# Fitting a minibinder to a Bradyrhizobium DUF2190 protein

The surface this binder covers is a stretch of strands and adjoining loops, rich in serine, threonine and aspartate. It belongs to a DUF2190 family protein from Bradyrhizobium, and the binder is a helical minibinder of 93 residues.

Target sequence: MAALSNLVNITARLADISAASTAYVASPVTGKLYSASSCLQGGITGSDCTWSMTINGVAVANSTVTVTASGSAAGDVDSIDFGQFDPPLVNKGDTLGFVSAGESSTTAAAQFSAVVRV

Starting binder: SRRAEFFKELIREARSLEELFNVINRIKNNYNGYPGASKAIRAYAKWKRRWRGGEISLAEAARNVAEAYKEYYENEDVDELADAILEQAERLQ

Co-folded model of the target and the binder:
Amino acid sequence: MAALSNLVNITARLADISAASTAYVASPVTGKLYSASSCLQGGITGSDCTWSMTINGVAVANSTVTVTASGSAAGDVDSIDFGQFDPPLVNKGDTLGFVSAGESSTTAAAQFSAVVRV
Amino acid sequence: SRRAEFFKELIREARSLEELFNVINRIKNNYNGYPGASKAIRAYAKWKRRWRGGEISLAEAARNVAEAYKEYYENEDVDELADAILEQAERLQ
């Protein structure tokens, strides 16, 4: 019998991705952090924004994503993949953090998604 | 490399120019921190903006970003990805 796996989507929201801030969410499952993404709820102006991830406050290596301001609009997705490089383990109850940075010239909310492969 | 093979598969599996452009976005984030990344990301933003503004098609944007990735990353794995993007954009346009 082939092994079965599940992808569990874990979401969080930041009210302002264009400023230094963090959204936290607990993982309901144990598995490997497969990928993550941000989805803009409005365009950003001025400087690009970045975000990265933590697990229980510890930075996830190579998780920094640039969200470009030029040409941005609501619905824009920026994604990063971990599944091709020894993805980090997430234990049930671990706190996932989405840590943003940027220079705020407008407030733009973003929805975040982390995919854990069980 | 394993990273390049992963993204080549995603490029070949793209069934629309929108899906292909999503893979182009994922490449810039997964090659963040490489030499040339900031210039490549700036080019990505430029061509995305021109597409959104109606100046060029999505196929043209994908091709132009692929060429910029080749120019700025100066990396053999990225060259292979850019060539795969150019081929897939041709099929999907």

All structures and binding effects here are predicted in silico rather than measured. Each mutant is made from, and compared with, the running best, which begins as the starting binder.

## 1. K28G and I41V

Binder K28 hydrogen-bonds to the backbone of target T66 and forms a salt bridge with D78, while binder I41 rests against T66. What happens when both shrink?

Computed binding goes down sharply. V41 still reaches T66, but G28 makes no lasting contact, and binder N30 trades target D81 for Q84. Losing the lysine's charge and reach is the likelier cause.

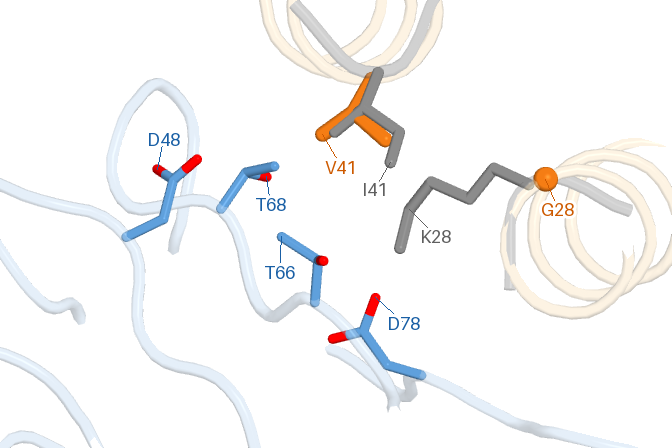
I41V and K28G near target T66, T68 and D78, with old side chains gray, new ones orange and target residues blue. The close-ups each come from a single predicted structure, whose polar contacts are dashed; the discussion ignores those that don't recur across predictions.

## 2. F6Y and N29Y

Binder F6 lies against target D81 and Q84. Binder N29 touches target V65 and hydrogen-bonds to the T66 and S79 backbone. How do two tyrosines fare?

The mutant ranks far worse and cannot be placed reliably on the target. A ring may be too bulky where asparagine meets the strand backbone.

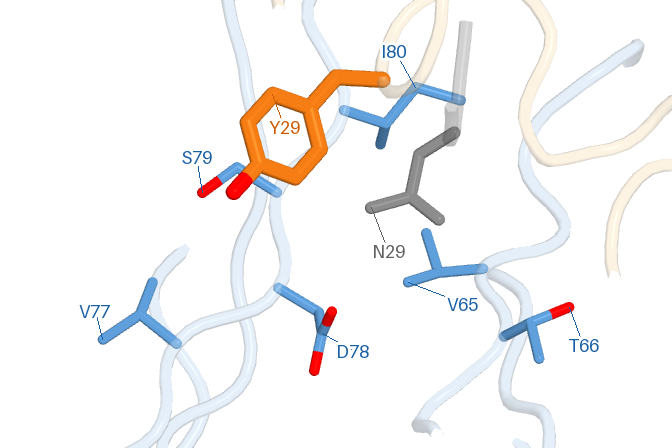
N29Y beside target V65, T66, D78 and S79.

## 3. N30M and R52I

Binder N30 hydrogen-bonds to the backbone of target D81. Binder R52 bonds to the backbone of target G71, touches A73 and pairs with D76. Can hydrophobic residues stand in?

This is a much poorer predicted binder. M30 contacts D81 and F85, while I52 only grazes G71. Neither side chain can replace the lost polar bonds, which probably explains the drop.

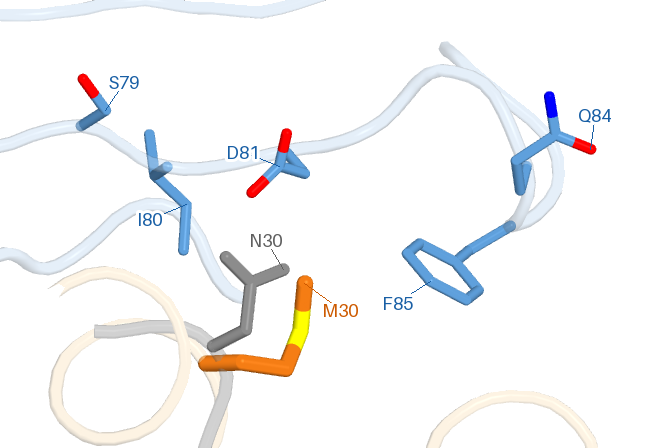
N30M beside target D81, Q84 and F85.

## 4. F6K and K48N

Binder F6 covers target D81 and Q84, and binder K48 forms a salt bridge with target D76. What follows from these mutations?

The mutant underperforms badly in silico, with no dependable binding arrangement. Removing either the ring or the salt bridge could be responsible.

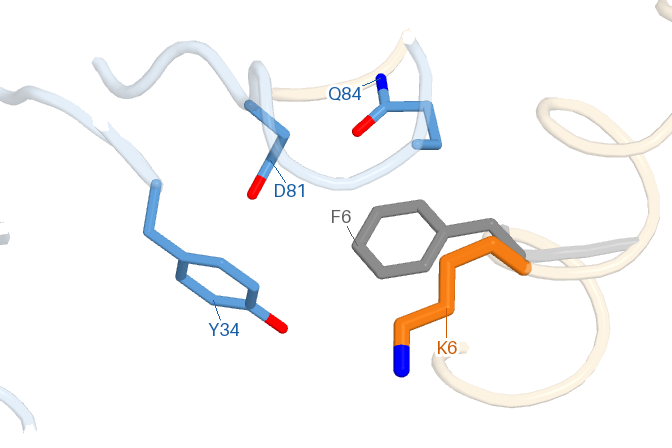
F6K, overlaid on the running best's pose, near target D81 and Q84.

## 5. R3K and R26Q

Binder R3 leans on target F85, and binder R26 touches target S79 and pairs with D81. Are lysine and glutamine adequate substitutes?

The pair is predicted to diminish binding. K3 keeps F85 and Q26 keeps S79, but the salt bridge disappears, suggesting that D81 favors a positive partner.

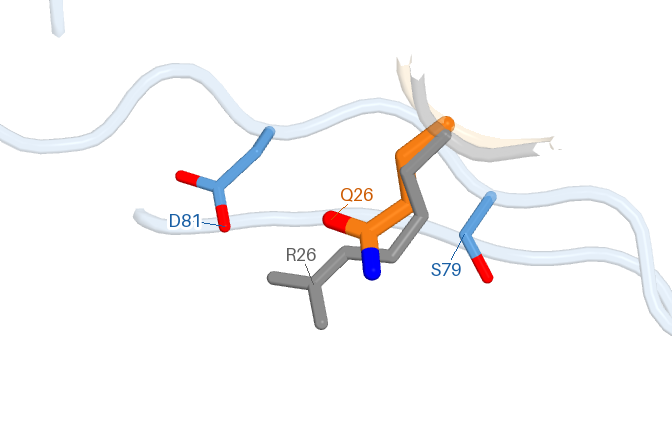
R26Q beside target S79 and D81.

## 6. F6Y and L86M

Binder F6 sits against target D81 and Q84, while binder L86 has no stable target contact. What does this pairing do?

Computed binding is essentially unchanged, and the running best stays. Y6 keeps the ring's contacts and adds a hydrogen bond to D81; M86 remains off the interface. Since tyrosine is tolerated here, N29Y probably caused the drop in mutant 2.

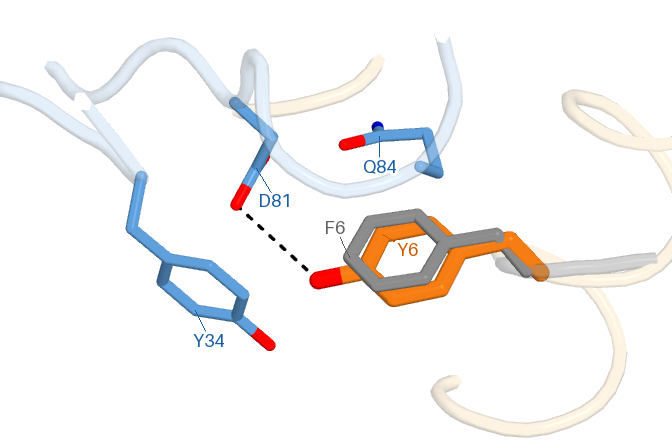
F6Y near target Y34, D81 and Q84.

## 7. F6L and N30P

Binder F6 and N30 both touch target D81, with N30 bonding to its backbone. How do leucine and proline compare?

They rank far worse, and the complex becomes uncertain. Proline lacks asparagine's side-chain amide and may distort the second helix, though losing the ring could also contribute.

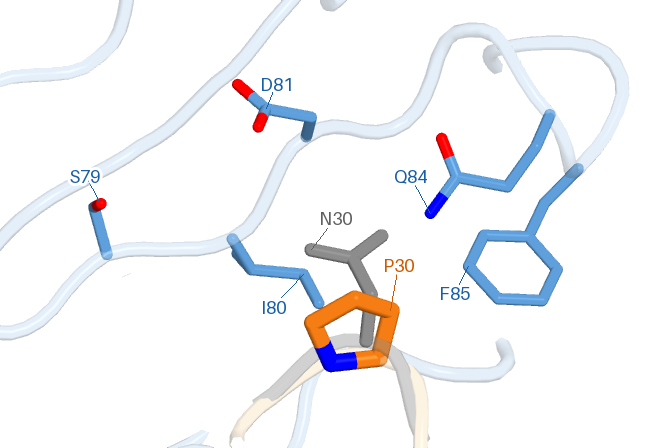
N30P beside target I80, D81 and Q84.

## 8. N32H and R52K

Binder N32, in a loop, hydrogen-bonds to the backbone of target T64, and binder R52 engages target G71, A73 and D76. Are similar side chains interchangeable here?

Computed binding goes down steeply. H32 touches T64 and V65 and bonds to T66, but K52 merely brushes G71 and D76. Charge alone seems insufficient; arginine's longer reach and broad guanidinium group may be needed.

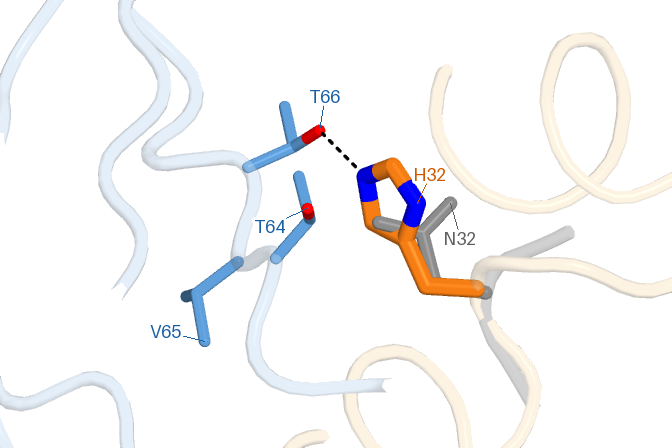
N32H beside target T64, V65 and T66.

## 9. E67R and Y69F

Binder E67 and Y69, in the fourth helix, make no lasting target contact. What is the effect of mutating them?

The mutant outperforms in silico and becomes the running best, carrying both mutations forward. Neither new residue engages the target. Binder F7 gains target F85 and binder N29 loses its bond to target T66, but these shifts do not clearly explain the gain.

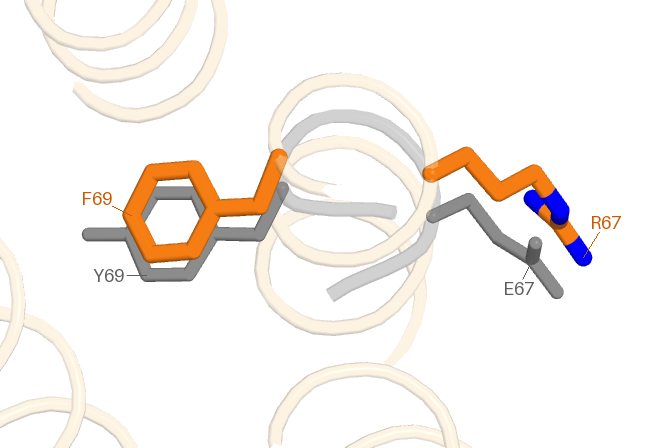
E67R and Y69F, with no target residue near enough to draw.

## 10. R3Y and F6D

Binder R3 touches target F85, and binder F6 now spans target D81, Q84 and F85. What if position 3 gains a ring and position 6 an acid?

The result is a poorer predicted binder. Y3 keeps F85, but D6 reaches only Q84, and binder F7 loses F85. Aspartate covers less surface and may be repelled by D81.

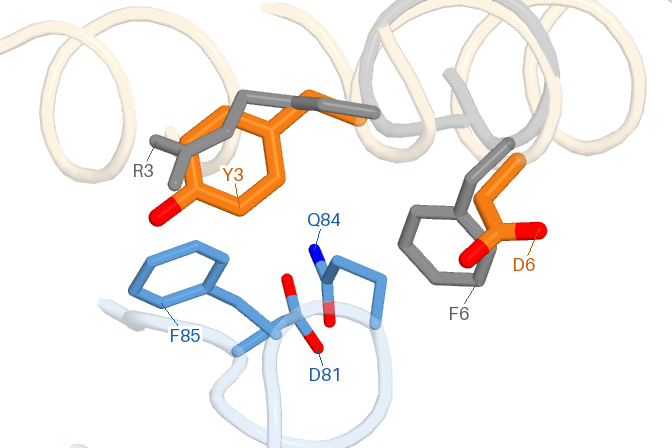
F6D and R3Y near target D81, Q84 and F85.

## 11. R26W and N32D

Binder R26 touches target S79 and pairs with D81, while binder N32 bonds to the backbone of target T64. How do tryptophan and aspartate fare?

The mutant ranks far worse, without a trustworthy placement. Tryptophan cannot form the salt bridge, and aspartate lacks asparagine's side-chain hydrogen-bond donor; either loss might matter.

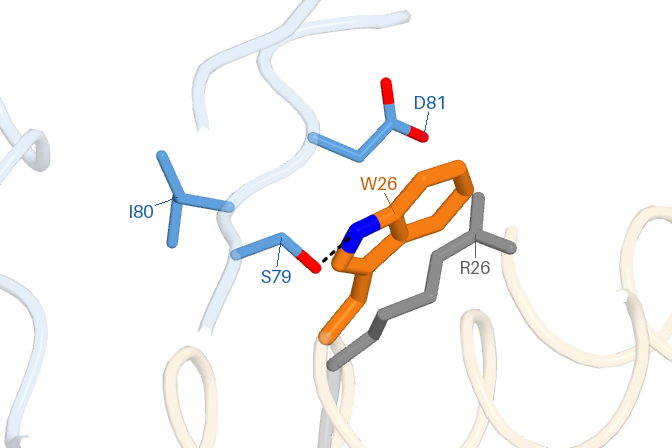
R26W beside target S79, I80 and D81.

## 12. R3M and A45G

Binder R3 rests on target F85, and binder A45 on target T68. What do methionine and glycine change?

This is a better predicted binder, and it becomes the running best with both mutations. M3 keeps F85, although binder F7 loses it, and the G45 backbone hydrogen-bonds to target S70. Methionine may suit the hydrophobic ring and glycine may let the loop approach, but their contributions are not separated.

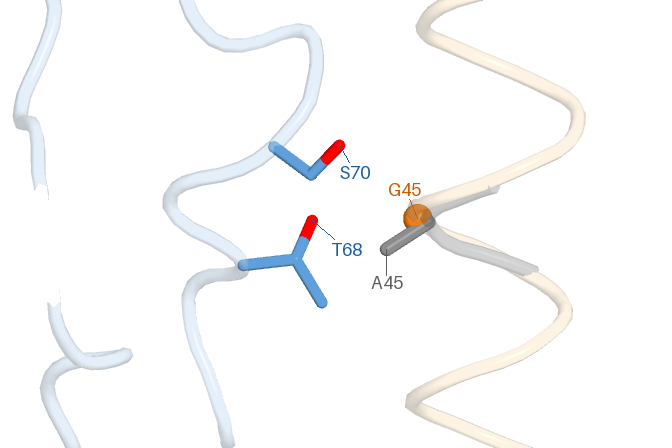
A45G beside target T68 and S70.

## 13. K28Q and K48L

Binder K28 engages target T66 and D78, and binder K48 touches target G71 and pairs with D76. What happens when both become neutral?

The mutations are predicted to diminish binding greatly, leaving no convincing complex. Neither replacement can form a salt bridge, a likely handicap on this acidic face.

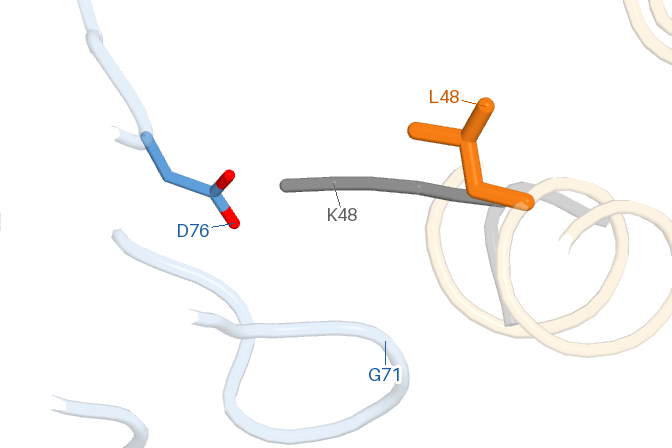
K48L, overlaid on the running best's pose, near target G71 and D76.

## 14. R26K and R52M

Binder R26 meets target S79 and D81, and binder R52 meets target G71, A73 and D76. Can other long side chains do their jobs?

The mutant underperforms severely in silico. K26 preserves its contacts, salt bridge included, whereas M52 scarcely reaches G71. As in mutants 3 and 8, suspicion falls on losing R52.

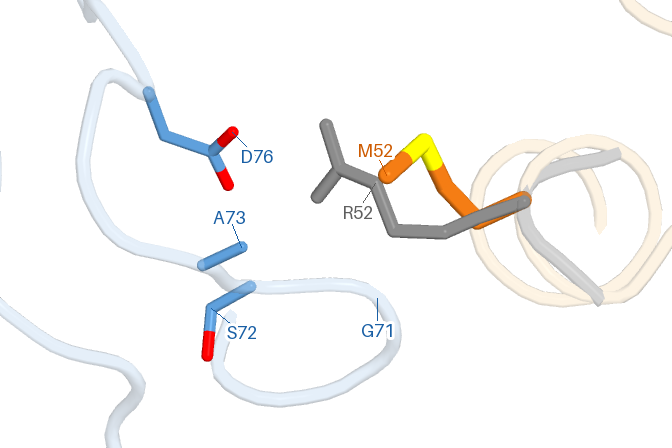
R52M beside target G71, A73 and D76.

## 15. R26H and K28R

Binder R26 pairs with target D81, and binder K28 with target D78 while bonding to the T66 backbone. How do histidine and arginine compare?

Computed binding goes down a long way, and the binder's position is uncertain. Histidine is shorter and mostly neutral, and arginine may fit the lysine's site poorly despite its charge.

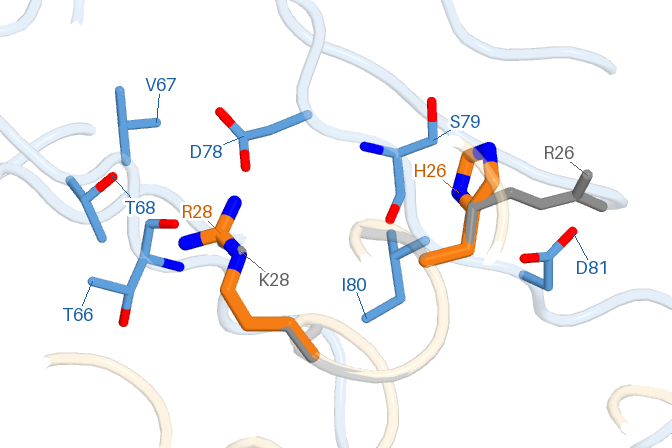
K28R and R26H, overlaid on the running best's pose, near target T66, D78 and D81.

## 16. M3I and G45Q

Binder M3 touches target F85, and the binder's G45 backbone bonds to target S70. What do a branched residue and a longer one do here?

The mutant ranks far worse and has no reliable placement. Glutamine may crowd the target's loop, where alanine and glycine fit, though isoleucine could share the blame.

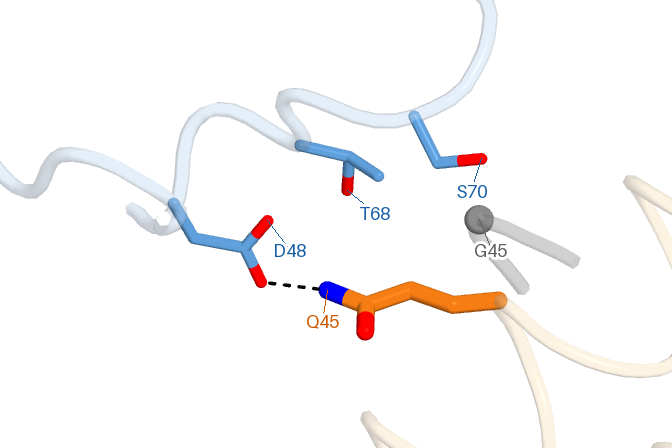
G45Q near target D48, T68 and S70.

## What this target wants

The overall best is mutant 12, carrying R3M, A45G, E67R and Y69F. It is a far better predicted binder than the start, with a confidently modelled interface.

Final binder: SRMAEFFKELIREARSLEELFNVINRIKNNYNGYPGASKAIRAYGKWKRRWRGGEISLAEAARNVARAFKEYYENEDVDELADAILEQAERLQ

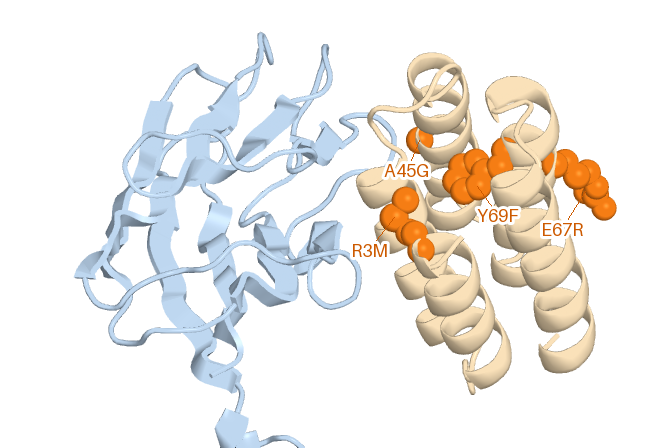
The final complex, with the target pale blue, the binder pale orange and side chains that differ from the start as orange spheres.

Because every mutant pairs two mutations, preferences at single positions are inferences. The predictions favor positive binder side chains facing the target's aspartates: R26 for D81, K28 for D78, and K48 and R52 for D76. Arginine appears especially important at 52, where even lysine loses the salt bridge.

They also favor small amides at binder positions 25, 29, 30 and 32, where asparagines hydrogen-bond to the backbone of the target's strands. An aromatic ring suits binder position 6, over target D81, Q84 and F85. Methionine at 3 meets target F85, and a very small residue at 45 suits the loop around target S70.

The changes to avoid, by these predictions, are neutralizing the salt bridges, replacing R52, adding bulk at 29 or 45, placing proline at 30, and putting a charged residue at 6.